# Mutating a helical minibinder against a YhcH/YjgK/YiaL family protein

The target, a YhcH/YjgK/YiaL family protein from Flavobacteriaceae: MITGTLENIKEYQAIYPAISELASYLENHSLSDLDTKTALETITLIPLKSEKPGDNFDPRVLEAHKVQMDIHITLSGVDVVAYADLDKESAIFKEYDKDGDYLLAHSDNIKTITVPAGYFCIIPNQFAHMALYAGHQDVKKIVVKFNA

The starting 72-residue minibinder: NNSPPPGTPRGRAQQRMIEKLQEMMAVIAIRIEHLEMELGSPDEKEILAAIEALRKRLRELDEMVNEVKALP

This is the structural model for those sequences.
């Protein structure tokens, strides 16, 4: 789980080469102008808005991916990303779905990261996660997906 | 607030039902997010209809939790 300011995201391009394309895109574009899914060469940019699932929502379900990775970028509001180590801290209850590139798990040791506006969260595949965990009001965000 | 105390047999059964409903809500919320990531495809109209149907199910489950909480 890696968080930081969007201005500094290019510092991670040596670890995740796909970030070079994101950094180049940001030089000439505002993420706030994205209205629809935008596929580039190595990354896909997906605009999302939070919708409150209900007053009783308590997300004790986490997901993990095997093929793609996520970078969550908060444009407005505050996102909260819940996470747990998939191998050490999680119990899978829905096995990996190859078509959707996901599995579902529970954890008794869920941790959170706060991602305010102008920040990113990189989610390595070893972490089961759920975004919008506690801050689902007024969140506008971009999810960046790329092959890990 | 008519909920049974948490340590009683009724309170434990109520809490287990609430947790099961909340798990269903979380799974549906993940399915909605996956569908939202496919917007902009040729099937966008069908995807939007599926999202709306799942959002209706979320509202129904949320109300069911309220109903369970109100049981004596």
């Amino acid at each position: 789980m890696i968080t930081g300011t969007l201005e500094n995201i290019k510092e991670y391009q040596a670890i995740y080469p796909a970030i070079s394309e994101l950094a180049s895109y940001l030089e000439n574009h505002s993420l706030s102008d994205l209205d629809t899914k935008t596929a580039l060469e190595t990354i896909t940019l997906i605009p999302l808005k939070s919708e409150k699932p209900g007053d009783n929502f308590d997300p004790r379900v986490l997901e993990a991916h095997k093929v793609q990775m996520d970078i969550h970028i908060t444009l407005s509001g505050v996102d909260v990303v819940a996470y747990a180590d998939l191998d050490k801290e999680s119990a899978i209850f829905k096995e990996y779905d190859k078509d959707g590139d996901y599995l579902l798990a529970h954890s008794d040791n869920i941790k959170t990261i706060t991602v305010p506006a102008g920040y990113f969260c990189i989610i390595p595949n070893q972490f089961a996660h759920m975004a919008l965990y506690a801050g689902h009001q007024d969140v506008k965000k971009i999810v960046v997906k790329f092959n890990a | 607030n008519n909920s049974p105390p948490p340590g009683t047999p009724r309170g434990r059964a109520q809490q287990r039902m609430i947790e099961k409903l909340q798990e269903m809500m979380a799974v549906i919320a993940i399915r909605i997010e996956h569908l939202e990531m496919e917007l902009g495809s040729p099937d966008e109209k069908e995807i939007l209809a599926a999202i709306e149907a799942l959002r209706k199910r979320l509202r129904e489950l949320d109300e069911m939790v309220n109903e369970v909480k109100a049981l004596p």

The site combined target strands, carrying I46, V61, E63, Y102, L104 and M130, with loops that included the stretch from K49 to D58. The binder's first helix lay across both, while its second ran beside that stretch.

All structures and changes in binding here were computed, and none was measured. Each mutant was made from, and compared with, the best design so far, called the incumbent. Mutations are always in the binder, and the residues they contact belong to the target.

## The charged rim

The first mutant combined E38D and R55Q. Binder E38 had formed a salt bridge with target K37, and binder R55 another with target E51. Predicted binding was about unchanged, so the starting design remained the incumbent. D38 only grazed K37 and Q55 had no lasting partner, suggesting that these bridges added little here, or that new contacts elsewhere compensated.

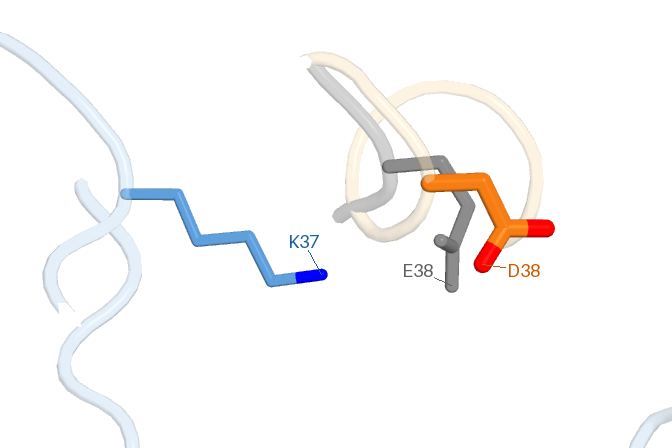
E38D near target K37, with the old side chain gray, the new one orange and target residues blue. Dashes in these pictures mark polar contacts in a single prediction; a bond that most other predictions lack is treated as absent in the text.

## Around target F57 and the neighboring loop

A29F replaced a first-helix alanine that touched only target F57. Predicted affinity rose, and this mutant became the incumbent. The phenylalanine kept F57 and also reached P53 and L132, probably burying hydrophobic surface that a methyl group could not cover.

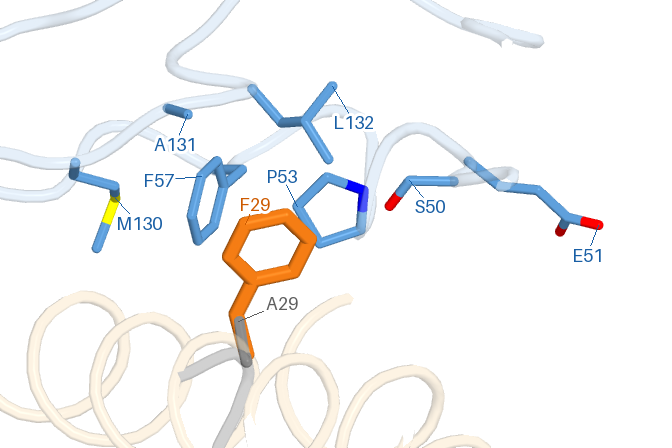
A29F among target P53, F57 and L132.

One turn away, M25E changed a methionine that also rested against target F57. Predicted binding weakened. The glutamate still touched F57, but a carboxylate is costly to strip of water and likely made a poor neighbor for the ring.

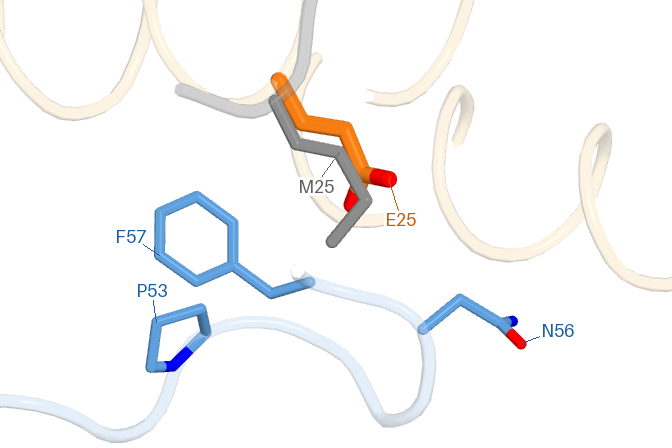
M25E with target P53, N56 and F57.

E38N came paired with D62E. Binder E38 bridged to target K37, while D62, on the second helix, touched G54 and hydrogen-bonded to N56 and the backbone of D55 and N56. Predicted affinity fell. N38 scarcely met K37, E62 lay against P53 without those hydrogen bonds, and binder V65 and N66 lost N56. Since the K37 bridge had seemed dispensable earlier, the disrupted loop contacts were the likelier cause, though neither mutation was tested alone.

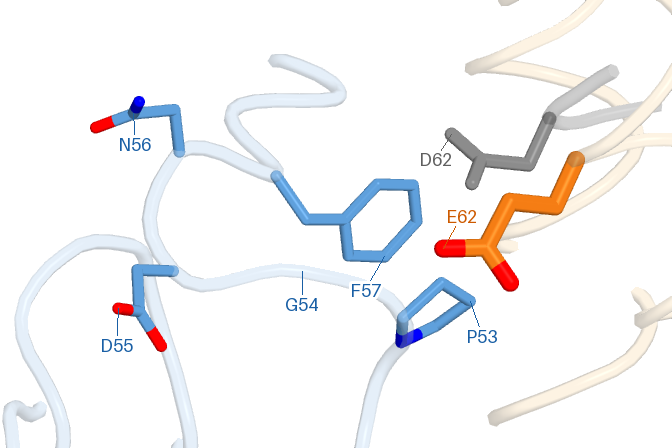
D62E beside the target loop from P53 to F57.

F29Q put an amide in place of the ring that contacted target P53, F57 and L132. The result was weaker predicted binding. Glutamine retained P53 and F57 but missed L132, and binder V27 and M37 also lost hydrophobic contacts. A flexible polar chain presumably covered this patch less well.

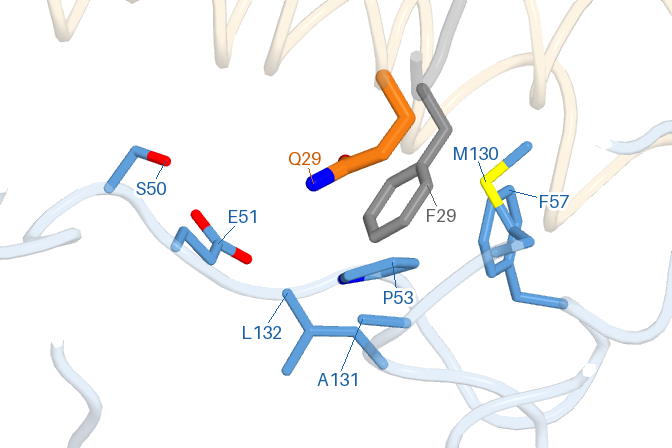
F29Q with target P53, F57 and L132.

D62F, made alone, exchanged the aspartate bonded to target D55 and N56 for an aromatic residue. Predicted affinity dropped. F62 leaned on P53 and G54, but its ring could not supply the hydrogen bonds, and binder V65 and N66 again let go of N56. This spot appeared to value polar bonding over hydrophobic bulk.

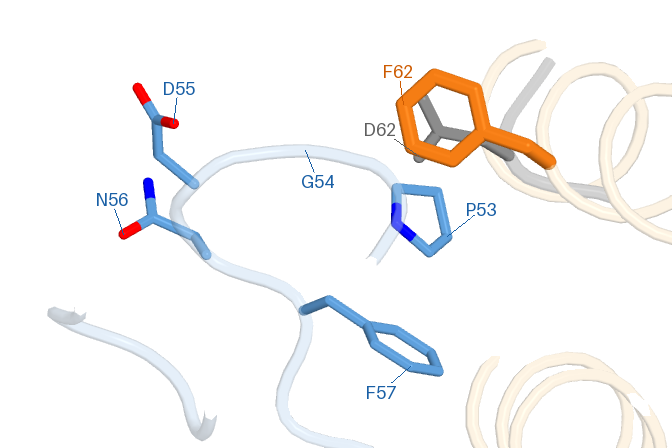
D62F against target P53, G54, D55 and N56.

With F29L, the phenylalanine spanning target P53, F57 and L132 became a branched aliphatic residue. Predicted binding was far weaker. Leucine touched F57 and M130 but neither P53 nor L132, and binder L58 and D62 lost part of their hold on the loop. Hydrophobicity alone was apparently not enough.

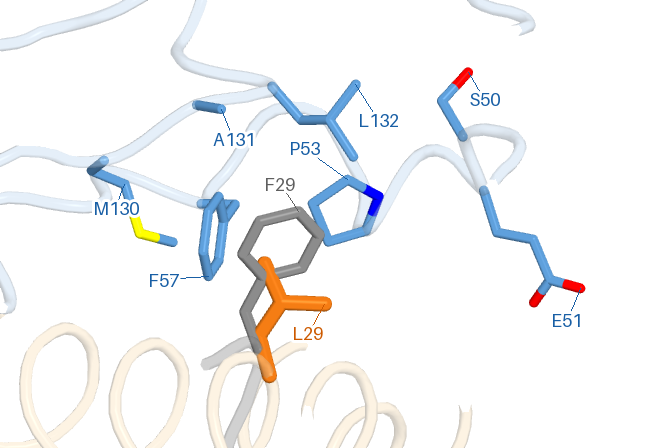
F29L near target P53, F57, M130 and L132.

F29M offered a longer, unbranched replacement for the same ring and its contacts with target P53, F57 and L132. Predicted affinity declined. Like leucine, methionine settled on F57 and M130, although the second helix kept its loop bonds. Taken together, the substitutions suggested that a broad, flat ring best spanned this patch.

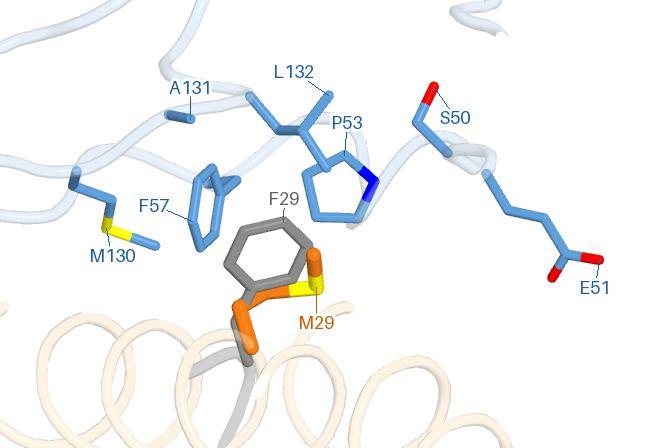
F29M among target P53, F57, M130 and L132.

A26M enlarged a first-helix alanine that sat against target P59 and V61. Predicted affinity fell sharply. Methionine added F57 and M130, but binder F29 lost L132, M37 lost V143 and L58 lost P53. The extra bulk probably shifted a closely seated helix, so contacts gained locally came at a cost elsewhere.

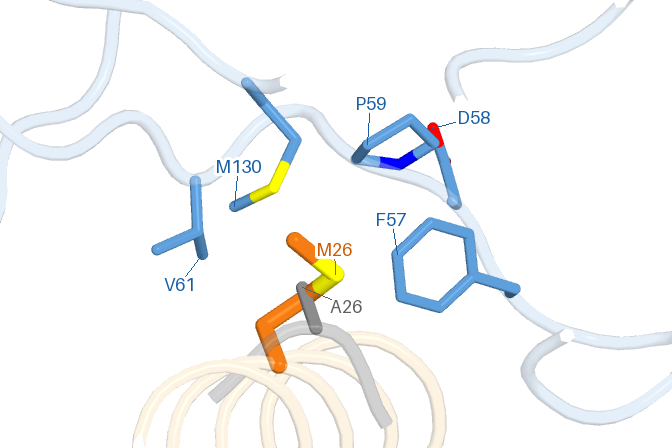
A26M surrounded by target F57, P59, V61 and M130.

## The strand near target K145 and the loop at N56

M37E was combined with D62N. Binder M37 touched target I46, L48, V143 and K145, and D62 held the loop at D55 and N56. Predicted binding came out weaker. E37 kept I46, formed a salt bridge with K145 and made a backbone hydrogen bond to target K37, whereas N62 merely brushed P53. Even an amide of similar size failed to preserve the aspartate's bonds, though either mutation could have contributed to the loss.

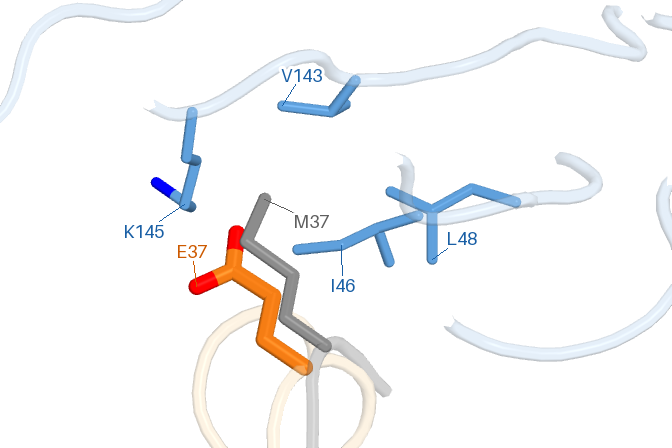
M37E with target I46, L48, V143 and K145.

N66S shortened a second-helix residue that hydrogen-bonded to target N56. Predicted binding strengthened, making this the incumbent, with A29F retained. Serine bonded to N56 too, so the contacts did not explain the gain.

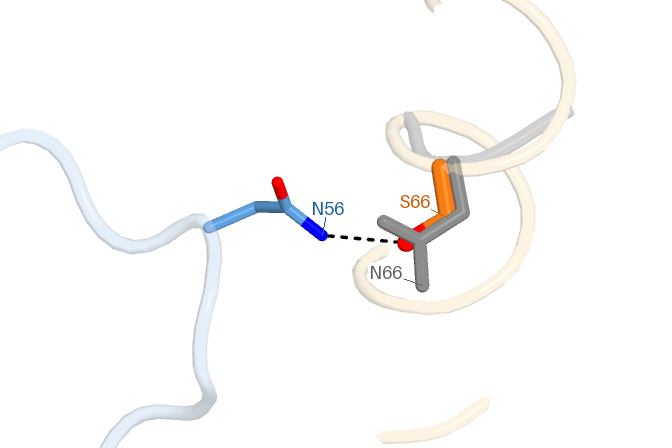
N66S beside target N56, with the old binder laid onto the new pose.

M37E was then made alone, replacing a methionine that now touched target I46, L48 and K145. Predicted affinity held about level, and the mutation was not kept. Glutamate retained I46 and bridged to K145, perhaps offsetting the loss of L48. This pointed to D62N as the liability in the earlier pair, although the background had since changed.

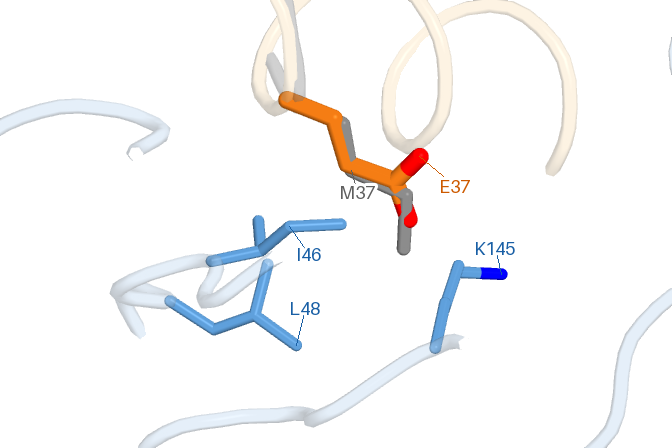
M37E alone, facing target I46, L48 and K145.

## Polar contacts along the loop and the strand face

R55N removed the second-helix arginine that bridged to target E51. Predicted affinity went down. The shorter, neutral asparagine hardly reached E51. The lost bridge may have mattered in this background, but it was an incomplete explanation, since R55Q had broken it in the first mutant without a net penalty.

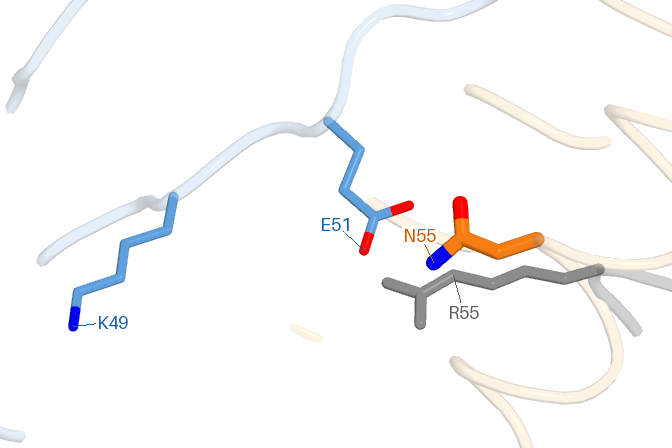
R55N near target K49 and E51.

Q22L was paired with R55Q. Binder Q22 hydrogen-bonded to the backbone of target N56 and touched D58, while R55 bridged to E51. Predicted binding weakened greatly. L22 lay against N56 and D58 without the hydrogen bond, and Q55 found no stable partner. Leaving a backbone polar group beside leucine was plausibly costly, but the two effects could not be separated.

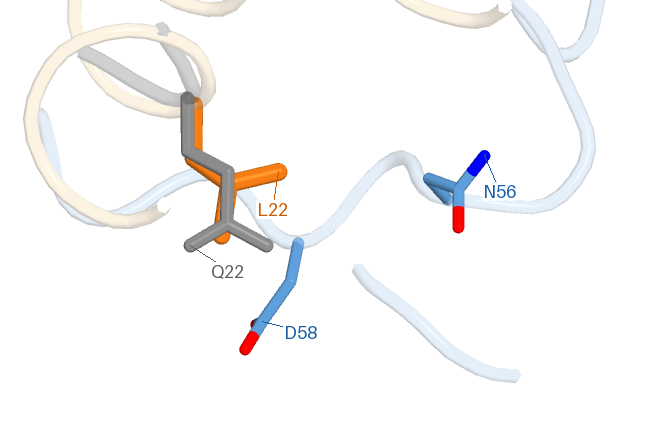
Q22L by target N56 and D58, with the old binder laid onto the new pose.

I30K and E36K placed lysines on the first helix. Binder I30 nestled against target Y102, L104 and M130, and E36 sat near the like-charged E51. Predicted affinity dropped steeply. K30 bridged to E63 and kept Y102 but lost L104 and M130, while K36 bridged to E51 and bonded to the K49 backbone. The new charge pairs probably could not repay the loss of hydrophobic packing, though neither lysine was tested separately.

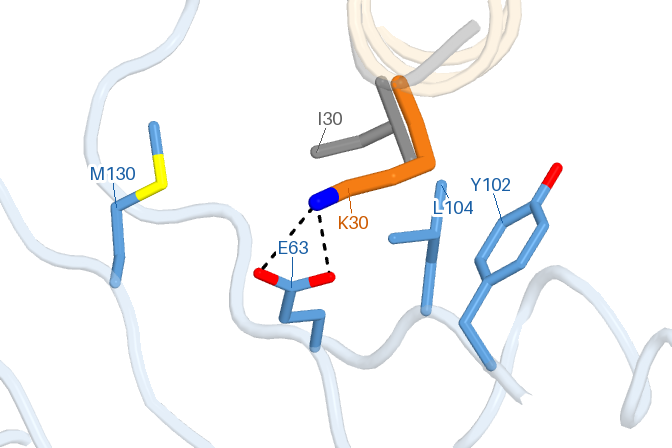
I30K among target E63, Y102, L104 and M130.

Q22R and K69I both altered residues that hydrogen-bonded to target N56, with Q22 also touching D58. Predicted binding was weaker. Arginine preserved the glutamine's contacts, while I69 made only glancing contact with N56. The missing bond from position 69 was a reasonable suspect, but the pair left that unproven.

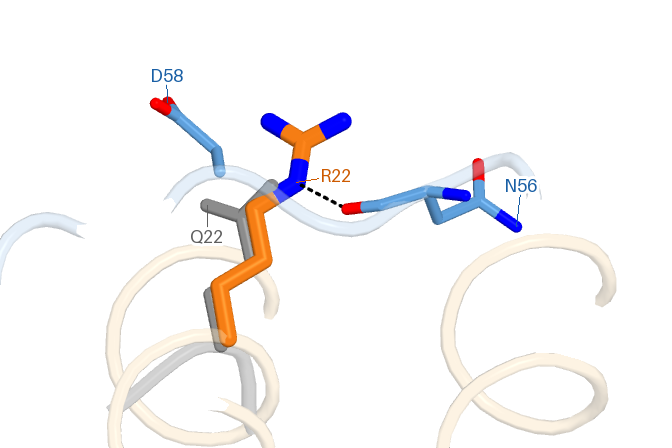
Q22R by target N56 and D58, with the old binder laid onto the new pose.

## The far end of the first helix

E33K came with M37P. Binder E33 lay close to the like-charged target E63, and M37 touched I46, L48 and K145. Predicted affinity rose, and both mutations joined the incumbent. K33 only skimmed E63 and M130, and P37 touched just I46. Relief of charge repulsion could have helped, as could proline's effect on the backbone, but neither mutation could be credited alone.

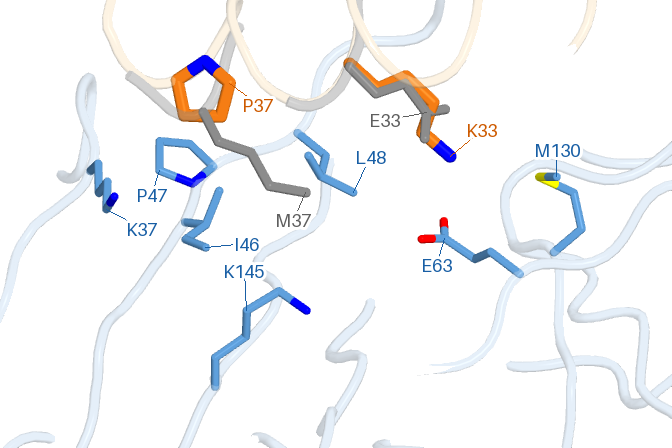
M37P and E33K with target I46, L48, E63, M130 and K145.

E36N neutralized a binder glutamate near target E51. Predicted binding stayed about the same, so the incumbent stood. Asparagine hydrogen-bonded to E51, and binder F29 and H34 gained contacts with K52 and E63. The original repulsion may have been mild enough that removing it mattered little.

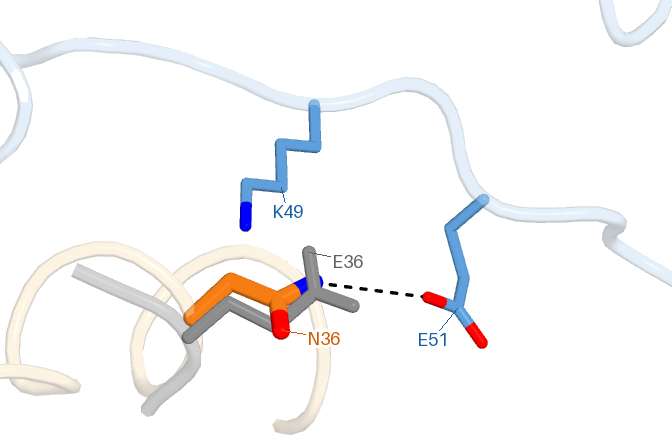
E36N beside target K49 and E51.

## What the target wants from a binder

The best design carried A29F, E33K, M37P and N66S, with a confidently modelled interface and far stronger predicted binding than the start.

Its sequence: NNSPPPGTPRGRAQQRMIEKLQEMMAVIFIRIKHLEPELGSPDEKEILAAIEALRKRLRELDEMVSEVKALP

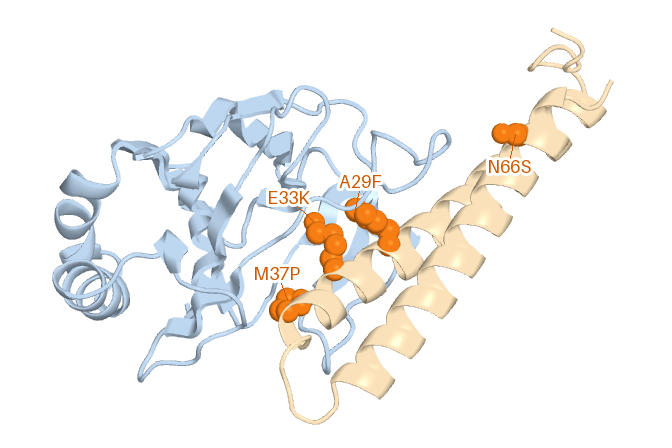
The final complex, with the target pale blue, the binder pale orange and side chains that differ from the start as orange spheres.

On the first helix, the predictions favored phenylalanine at binder position 29 over target P53 and F57, nonpolar M25 beside F57, and small A26 against V61. They also favored keeping I30 against Y102 and L104, though that evidence came from a double mutant. Lysine at 33 and proline at 37 were favored as a pair.

At the target loop, the predictions favored aspartate at binder position 62, bonding to D55 and N56, and serine at 66. Paired mutations suggested keeping hydrogen-bonding side chains at 22 and 69 as well. Arginine at 55 was preferred to asparagine, while binder positions 36 to 38 appeared more tolerant.

The changes to avoid, by these predictions, were bulk at 26, negative charge at 25, losing the ring at 29, replacing D62, and probably trading hydrophobic packing at 30 for a salt bridge.